# An antibody Fv against the C.SnaBI control protein

The starting design is an antibody Fv whose heavy chain (HC) and light chain (LC) sit across helices and connecting loops of the bacterial C.SnaBI control protein. Every structure and binding outcome here comes from computation, not experiment.

Target sequence: MNSLSTAIAQALVKYRHLSHLSQEELADAAGIHRTYVSQIERGLKMPTVAILFKISKALNIRASDLIGEIEGQYAELQD

Starting design: VH: QVQLVQSGAEVKKPGASVKVSCKAFGYTLTNDTFHWVRQAPGQGLEWVGWIDFKYDKTNYAQKFQGRVTMTRDTSISTAYMELSRLRSDDTAVYYCARTQGPFNRFDIWGQGTMVTVSS VL: DIQMTQSPSSVSASVGDRVTIACRASESVTYLLNWYQQRPGKAPQLLIYAASRLGSGVPSRFSGSGSGTDFTLTINSLQPEDFATYYCQQVYREPYTFGGGTKLEIK

Here is the predicted structure of the unmutated complex.
């Protein structure tokens, strides 16, 4: 995984766990396949902006909240 | 207008059980998590546990594990908390509160249910 | 369990005053810290979430700050309706523990 893929994975895992959702439950709520959630969280897929919006809606947050968490995780990895 | 309405006050003897209800009005429940919080007279707030409404998952504070059961009925948009083997120090107002998402803000609260445990 | 310590336990103030309430966590909770207002005989109401974000409908005279272990609720220009008890709550790790409360009384 590169640093950005890792930051995305970490942000998604963090917010999913804080929401008390399994990967399958998040996928169901976002209208995406469970395998895709797993691949993002393992750093194997870079989600599109459209997918980030679907995930953000499923988590009941703004897309900017999710991007902000990703940006924070990314900054930590650059140190 | 979104609202949580709880069942009425209860008076119980030590050793009994109580079941408090919390009904949601004004919206369709989706990925809501319902938390139960209690407050003994003149005291602070104590988190009891949560139930996930859609997936029927629960987690309880260790202090209440084995005595508390949280359930829900999706057909009437209602969450329940049952506390068994009551003792006098269980006397409190029991609140339900709702949250959605990772920030876990308890943004909607029920009015509270007073449970009194006395001989 | 993460223990939450509030100070002061009570404060007396006048309408128009600025009041600051502190909350300290026994270990880092990052920004996952909420503040609630409870008027006598009423349920708590959300004021602040994620350390510094205003809840819906909350007046701008309320503000929150801090991260990690040290957090502050500030009320600028107290109003008569602000005399209540205030609680912090960490939502970083279960059990989601509350501070002991701070009672704000009219002087």
């Amino acid at each position: 995984m590169n640093s950005l893929s890792t930051a995305i994975a970490q942000a998604l895992v963090k917010y999913r766990h804080l929401s008390h959702l399994s990967q399958e439950e998040l996928a169901d709520a976002a209208g995406i396949h469970r395998t895709y959630v797993s691949q993002i969280e393992r750093g194997l897929k870079m989600p599109t902006v459209a997918i980030l919006f679907k995930i953000s809606k499923a988590l009941n947050i703004r897309a900017s909240d999710l991007i902000g968490e990703i940006e924070g995780q990314y900054a930590e990895l650059q140190d | 207008q979104v609202q949580l309405v709880q069942s009425g006050a209860e008076v119980k003897k030590p050793g009994a059980s109580v079941k408090v209800s919390c009904k949601a009005f004004g919206y369709t429940l989706t990925n809501d998590t319902f938390h139960w919080v209690r407050q003994a007279p003149g005291q602070g707030l104590e988190w009891v546990g949560w139930i996930d409404f859609k997936y029927d998952k629960t987690n309880y504070a260790q202090k209440f594990q084995g005595r508390v059961t949280m359930t829900r009925d999706t057909s009437i948009s209602t969450a329940y908390m049952e506390l068994s083997r009551l003792r006098s120090d269980d006397t409190a107002v029991y609140y339900c509160a709702r949250t959605q998402g990772p920030f876990n803000r308890f943004d909607i609260w029920g009015q509270g249910t007073m449970v009194t445990v006395s001989s | 369990d993460i223990q939450m310590t509030q100070s002061p336990s009570s404060v007396s103030a006048s309408v128009g005053d600025r009041v600051t309430i502190a909350c300290r966590a026994s270990e880092s909770v990052t920004y996952l810290l909420n503040w609630y207002q409870q008027r006598p005989g009423k349920a708590p109401q959300l004021l602040i979430y994620a350390a510094s974000r205003l809840g819906s409908g909350v007046p701008s005279r309320f503000s929150g700050s801090g991260s990690g272990t040290d957090f502050t609720l500030t009320i600028n220009s107290l109003q008569p309706e602000d005399f209540a008890t205030y609680y912090c709550q960490q939502v970083y790790r279960e059990p989601y523990t509350f501070g002991g409360g701070t009672k704000l009384e009219i002087k």

Residues are numbered sequentially along each chain, not by an antibody scheme.

In CDR-H3, HC Pro102 and Phe103 cover a hydrophobic patch formed by target Tyr15, Leu18 and Ile61. Nearby, HC Trp50 and LC Tyr96 meet target His20. Polar contacts complete the site: HC Lys54, Lys57 and LC Arg53 pair with target Asp28, Glu25 and Asp65 respectively, and LC Tyr31 hydrogen-bonds to target Tyr15 and Glu69.

## Around target Tyr15, Leu18 and His20

Predicted binding with leucine in place of LC Tyr92 is stronger than for the starting design. The tyrosine, in CDR-L3, has no stable contact with the target, while the leucine just grazes target Leu18. A smaller aliphatic side chain may suit the edge of this hydrophobic patch, though so light a contact is a thin explanation. The substitution is kept, and this design becomes the running best.

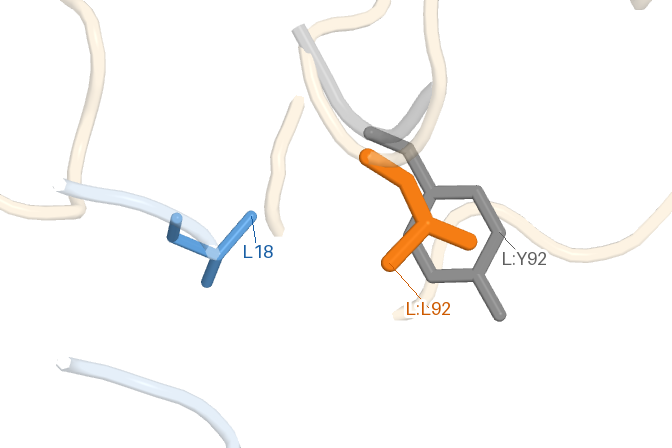
Leucine in place of LC Tyr92 beside target Leu18, with the old side chain gray, the new one orange and the target blue. In every panel, a dashed line is a polar contact in that particular model; the text counts only contacts that most of the models share.

By the model's reckoning, the design with tyrosine in place of HC Trp50, methionine in place of LC Tyr31 and arginine in place of LC Tyr96 is a far weaker binder than the running best. The original aromatic residues engage target His20, Tyr15 and Glu69. With them replaced, the model cannot place the Fv reliably, and no single substitution can be blamed.

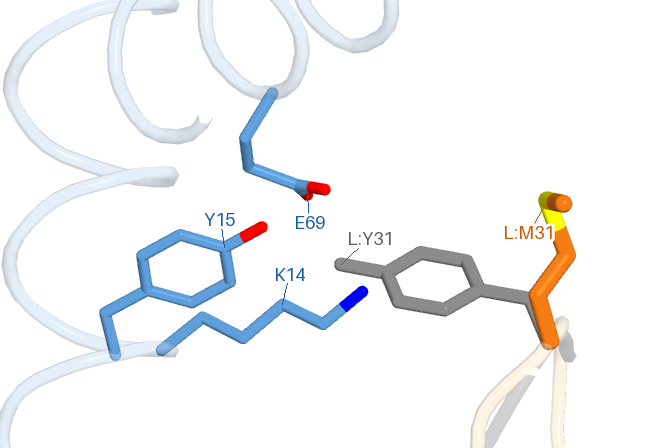
Methionine in place of LC Tyr31, overlaid on the earlier pose near target Lys14, Tyr15 and Glu69.

Computed for phenylalanine in place of both HC Trp50 and LC Tyr31, with threonine in place of LC Tyr96: weaker binding to the target. HC Phe50 still rests against target His20, but the short LC Thr96 loses the hydrogen bond to it, while LC Glu94 gains one. LC Phe31, lacking a hydroxyl, only brushes target Lys14 and Tyr15. These effects cannot be separated, and none of the substitutions is kept.

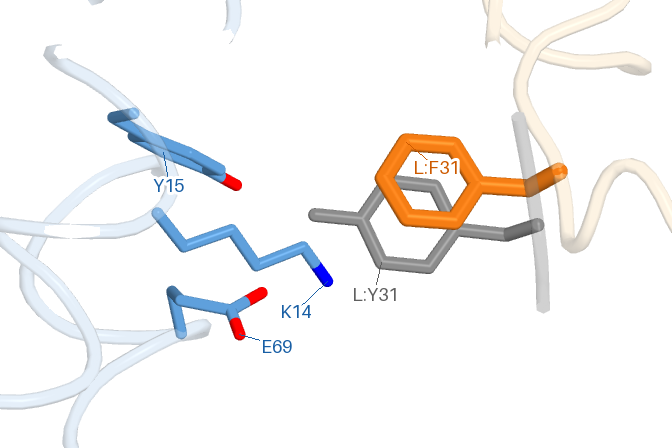
Phenylalanine in place of LC Tyr31, with target Lys14, Tyr15 and Glu69.

Our model suggests that tryptophan in place of HC Pro102 severely hinders recognition of the target. Proline nestles against target Tyr15, Leu18 and Ile61, whereas the tryptophan design has no dependable binding mode. The indole may be too bulky for this space, and the loop may also need proline's rigidity. Proline stays.

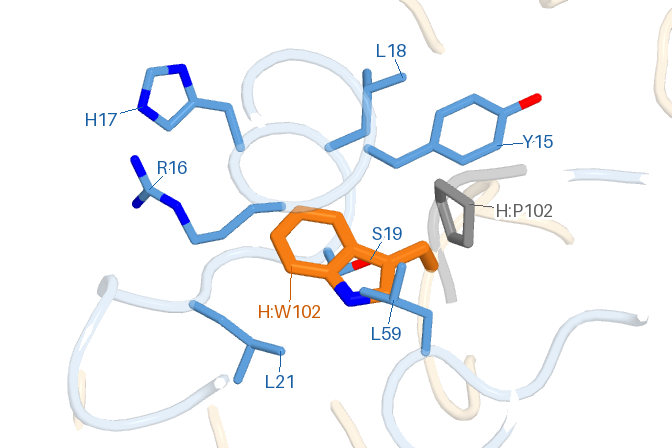
Tryptophan in place of HC Pro102, overlaid on the earlier pose among target residues including Tyr15, Leu18, Leu21 and Leu59.

## The charged rim

Predicted binding with arginine in place of HC Lys57 is far weaker. This CDR-H2 lysine lies along target Glu25, forms a salt bridge with it and hydrogen-bonds to the backbone of target His20. Arginine keeps the charge, yet the Fv's placement becomes uncertain, which suggests that the shape of the charged group matters too. Lysine is retained.

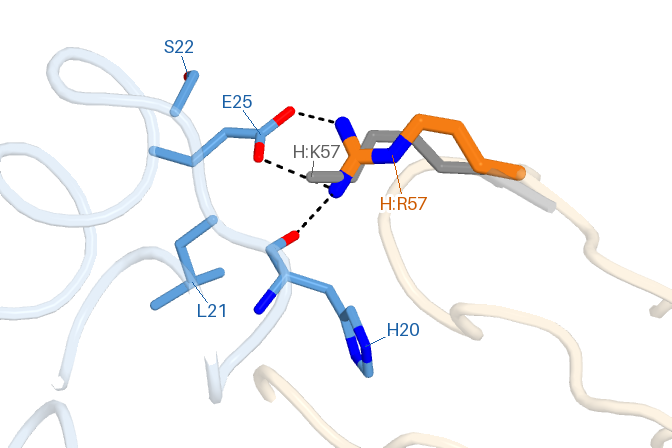
Arginine in place of HC Lys57, with target His20, Leu21, Ser22 and Glu25.

The design with arginine in place of HC Tyr55, isoleucine in place of HC Asn104 and tyrosine in place of LC Arg53 is, by the model's reckoning, a much weaker binder than the running best. It removes the side chains that engage target Glu25 and Asp28, the Leu18 backbone, and Asp65, respectively. No trustworthy complex emerges to show which loss matters most, and the design is set aside.

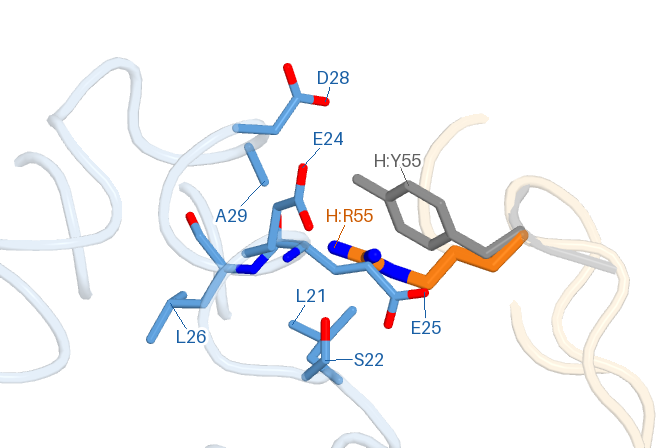
Arginine in place of HC Tyr55, overlaid on the earlier pose near target residues including Leu21, Glu25 and Asp28.

Computed for proline in place of HC Trp50, threonine in place of HC Tyr55 and glycine in place of LC Leu92: far weaker binding, with no settled orientation on the target. The substitutions strip bulk from positions facing target His20, Glu25 and Leu18. Proline and glycine may disturb the backbone as well, but the causes remain entangled. The running best stands.

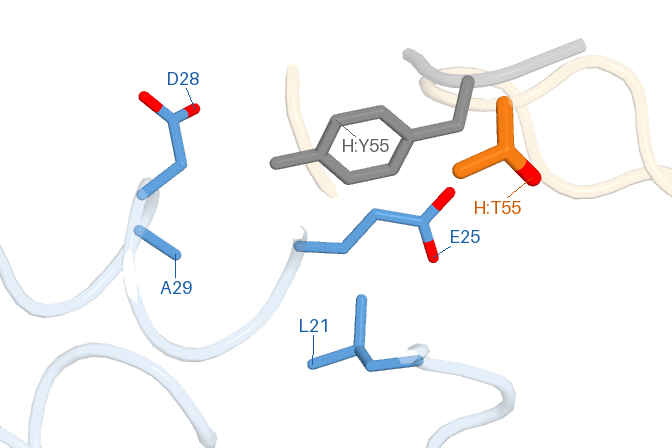
Threonine in place of HC Tyr55, overlaid on the earlier pose near target Leu21, Glu25, Asp28 and Ala29.

Our model suggests that tryptophan in place of LC Arg53 greatly hinders recognition. The CDR-L2 arginine forms a salt bridge with target Asp65, which a neutral ring cannot do, and the new design fails to dock convincingly. A need for positive charge here would also fit the earlier design with tyrosine at this position. Arginine stays.

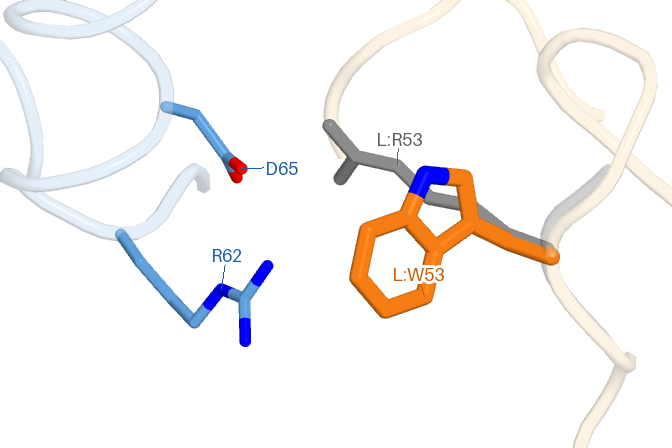
Tryptophan in place of LC Arg53, overlaid on the earlier pose beside target Arg62 and Asp65.

Predicted binding with glutamate in place of LC Thr30 is far stronger. The CDR-L1 threonine makes no lasting contact, whereas the longer, negatively charged glutamate reaches target Lys14 to form a salt bridge. LC Glu94 also gains a hydrogen bond to target His20. These gains appear to outweigh the like charge of nearby target Glu69 and the loss of the hydrogen bond from HC Tyr55 to target Asp28. This design becomes the running best.

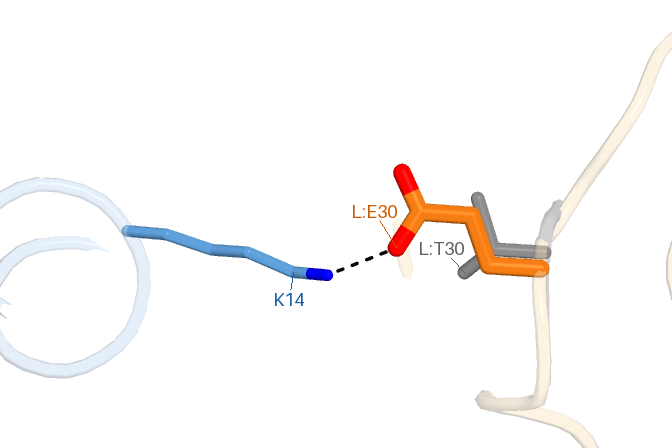
Glutamate in place of LC Thr30, beside target Lys14.

By the model's reckoning, methionine in place of HC Lys57, alanine in place of HC Gln100 and leucine in place of LC Glu94 make a far weaker binder than the running best. Nonpolar side chains cannot supply the salt bridge to target Glu25 or the hydrogen bonds to target His20 and Asn60. That is a plausible cause, although there is no reliable structure to confirm it. None is carried forward.

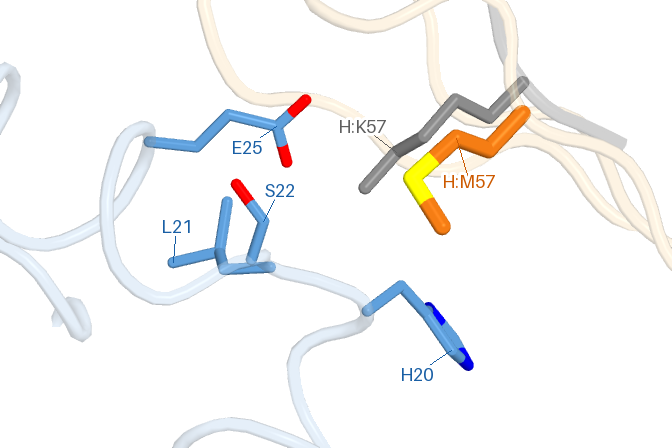
Methionine in place of HC Lys57, overlaid on the earlier pose near target His20, Leu21, Ser22 and Glu25.

## The CDR-L1 and CDR-H2 loops

Computed for isoleucine in place of LC Leu32: weaker binding to the target. Leucine sits against target Leu18, while its isomer, branched closer to the backbone, scarcely reaches it. The hydrogen bond from LC Glu94 to target His20 also disappears. Shape seems to count as well as hydrophobicity, and leucine is retained.

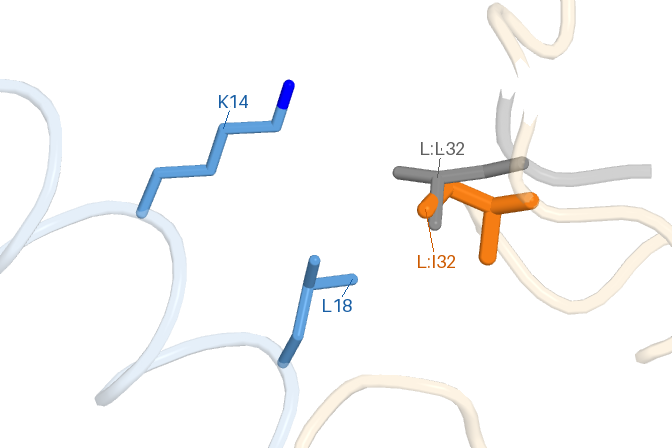
Isoleucine in place of LC Leu32, with target Lys14 and Leu18.

Our model suggests that histidine in place of LC Tyr31 hinders recognition. The shorter side chain gives up the hydrogen bonds to target Tyr15 and Glu69, and LC Glu94 loses its bond to target His20. HC Tyr55 regains its bond to target Asp28, and LC Glu30 is no longer close to target Glu69, but these shifts evidently do not compensate. The substitution is dropped.

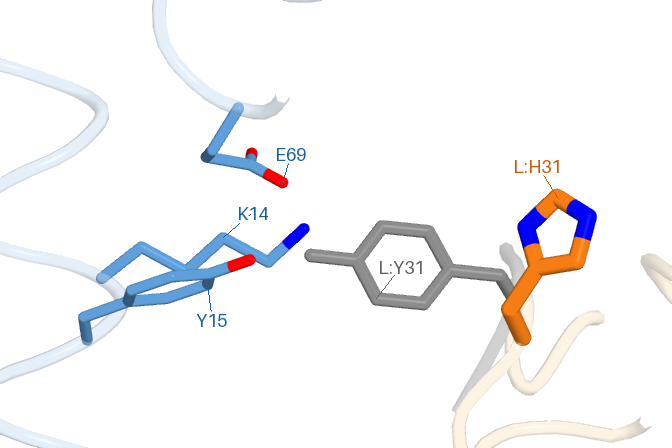
Histidine in place of LC Tyr31, with target Lys14, Tyr15 and Glu69.

Predicted binding with tryptophan in place of LC Tyr31 is weaker. The indole leans on target Tyr15 without reproducing tyrosine's hydrogen bonds, and the contacts elsewhere shift just as they do with histidine. The cost could therefore arise locally or from the lost bond between LC Glu94 and target His20. Tyrosine stays.

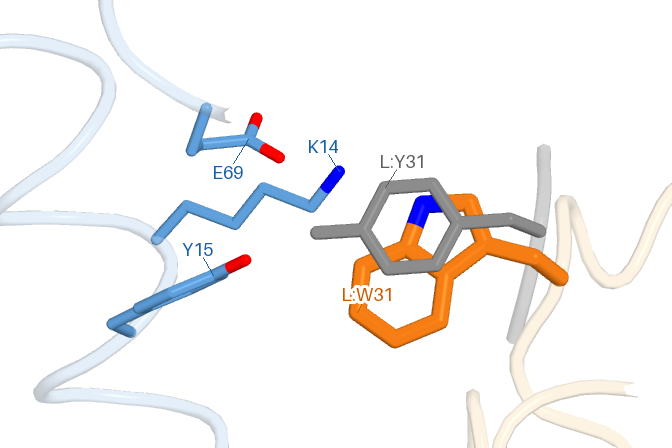
Tryptophan in place of LC Tyr31, with target Lys14, Tyr15 and Glu69.

The design with serine in place of HC Asp52, isoleucine in place of HC Phe53 and asparagine in place of HC Asp56 is, by the model's reckoning, a stronger binder than the running best. None of these CDR-H2 positions holds a contact with the target before or after. The new contacts come from CDR-H1: HC Asn31 lies against target Leu21 and hydrogen-bonds to the backbone of target Ala58, while HC Thr33 meets target His20.

The substitutions may let the neighbouring loop settle closer, and removing negative charge may help against a surface bearing target Glu25 and Asp28. No one substitution can be credited, and all three pass into the new running best.

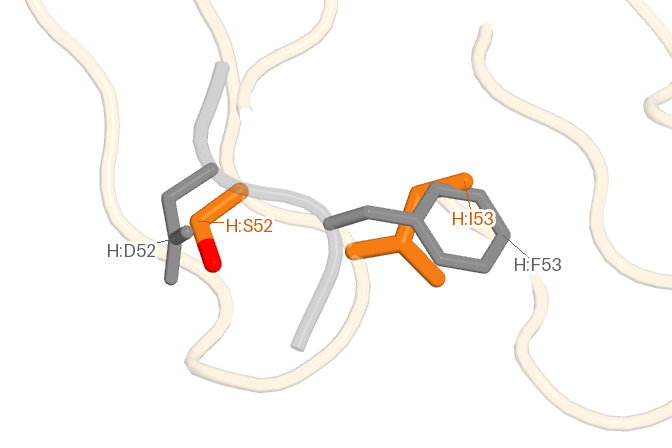
Serine in place of HC Asp52 and isoleucine in place of HC Phe53, with no target residue near enough to show.

Computed for arginine in place of LC Tyr31: essentially unaltered binding. Arginine makes no persistent contact, so tyrosine's hydrogen bonds to target Tyr15 and Glu69 appear dispensable, at least in this design. Unlike histidine and tryptophan, arginine leaves the bond from LC Glu94 to target His20 intact, and its charge might suit nearby target Glu69. The heavy chain has changed too, however, so the comparison is imperfect. The running best keeps tyrosine.

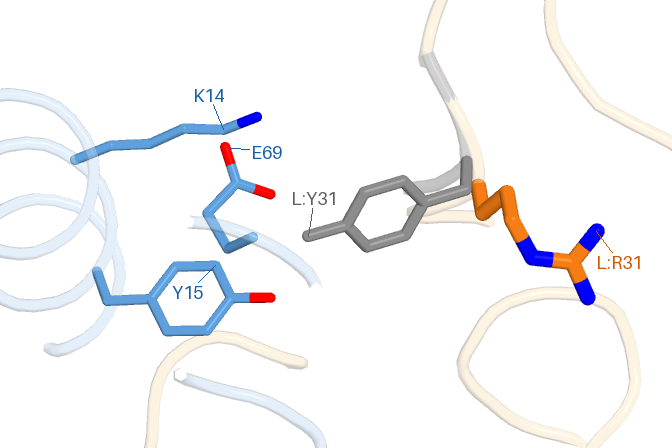
Arginine in place of LC Tyr31, with target Lys14, Tyr15 and Glu69.

## The CDR-L3 and CDR-H3 loops

Our model suggests that lysine in place of LC Arg93 does not appreciably affect recognition. Neither side chain engages the target steadily, and the charge is conserved, which probably explains the indifference. Arginine is retained.

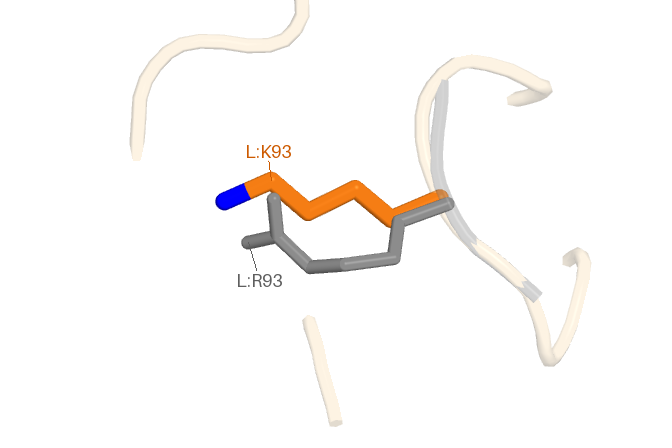
Lysine in place of LC Arg93, with no target residue near enough to show.

Predicted binding with methionine in place of HC Asn104 is weaker. The asparagine amide hydrogen-bonds to the backbone of target Leu18, whereas methionine only skims target Leu18 and His20. A new bond from HC Arg105 to the backbone of target Asn60 does not make up the difference. This spot seems to prefer a polar partner, and asparagine stays.

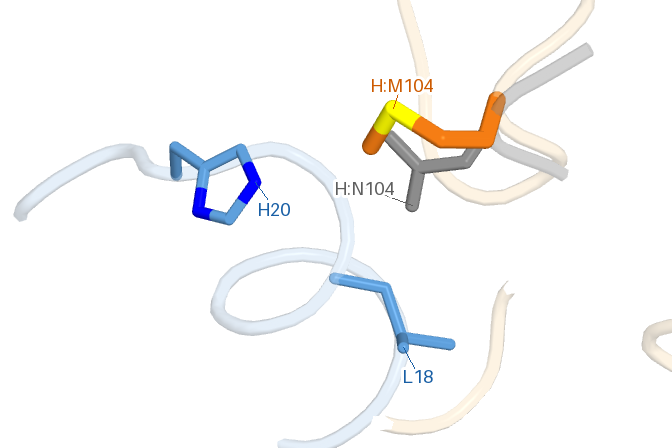
Methionine in place of HC Asn104, with target Leu18 and His20.

By the model's reckoning, the design with aspartate in place of HC Phe103 is a weaker binder than the running best. The phenyl ring spans target Tyr15, Ile61 and Asp65, and aspartate maintains none of these contacts. A short carboxylate is probably ill suited to a hydrophobic surface bordered by another acid. Phenylalanine is retained.

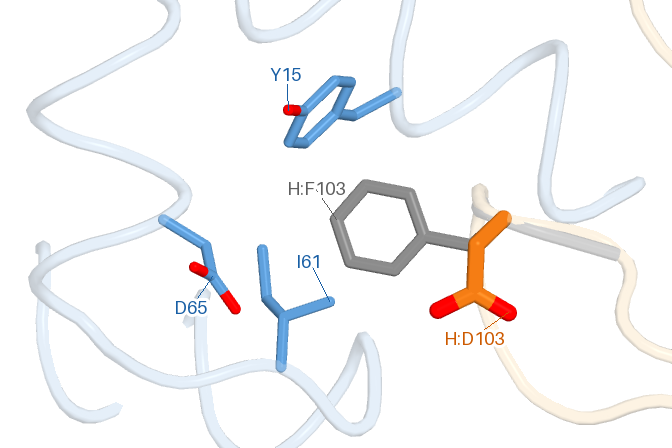
Aspartate in place of HC Phe103, with target Tyr15, Ile61 and Asp65.

## The whole interface

The best design overall carries LC Glu30 and Leu92 together with HC Ser52, Ile53 and Asn56. It is predicted to bind far more strongly than the starting design, and its interface is modelled with confidence.

Final design: VH: QVQLVQSGAEVKKPGASVKVSCKAFGYTLTNDTFHWVRQAPGQGLEWVGWISIKYNKTNYAQKFQGRVTMTRDTSISTAYMELSRLRSDDTAVYYCARTQGPFNRFDIWGQGTMVTVSS VL: DIQMTQSPSSVSASVGDRVTIACRASESVEYLLNWYQQRPGKAPQLLIYAASRLGSGVPSRFSGSGSGTDFTLTINSLQPEDFATYYCQQVLREPYTFGGGTKLEIK

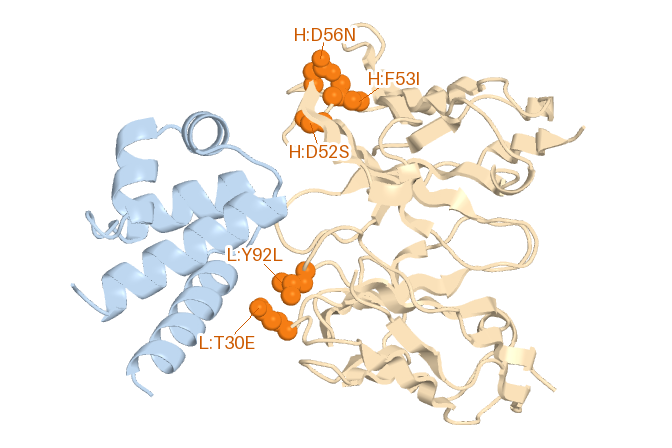
The final complex, with the target pale blue, the binder pale orange and the side chains that differ from the start as orange spheres.

The predictions favor a closely fitted hydrophobic centre over target Tyr15, Leu18 and Ile61, made of a compact proline at HC 102, an aromatic ring at HC 103 and leucine at LC 32. Beside it, they favor an amide at HC 104 to bond with the target backbone. Around the rim they favor complementary charges: lysine at HC 57 for target Glu25, arginine at LC 53 for target Asp65 and glutamate at LC 30 for target Lys14.

HC Trp50, LC Glu94 and LC Tyr96 surround target His20, and HC Tyr55 covers target Leu21 and Glu25. They look worth keeping, although they are only ever replaced in combination. LC 31 accepts tyrosine or arginine, but fares worse with histidine or tryptophan.

The changes to avoid are bulk at HC 102, an acid at HC 103, a nonpolar side chain at HC 104 and neutral replacements for the rim's charged partners. Even conservative exchanges at HC 57 and LC 32 weaken predicted binding. The predicted gains come instead from positions that start with no stable target contact, where a substitution can reach a new partner or perhaps help a neighbouring loop to do so.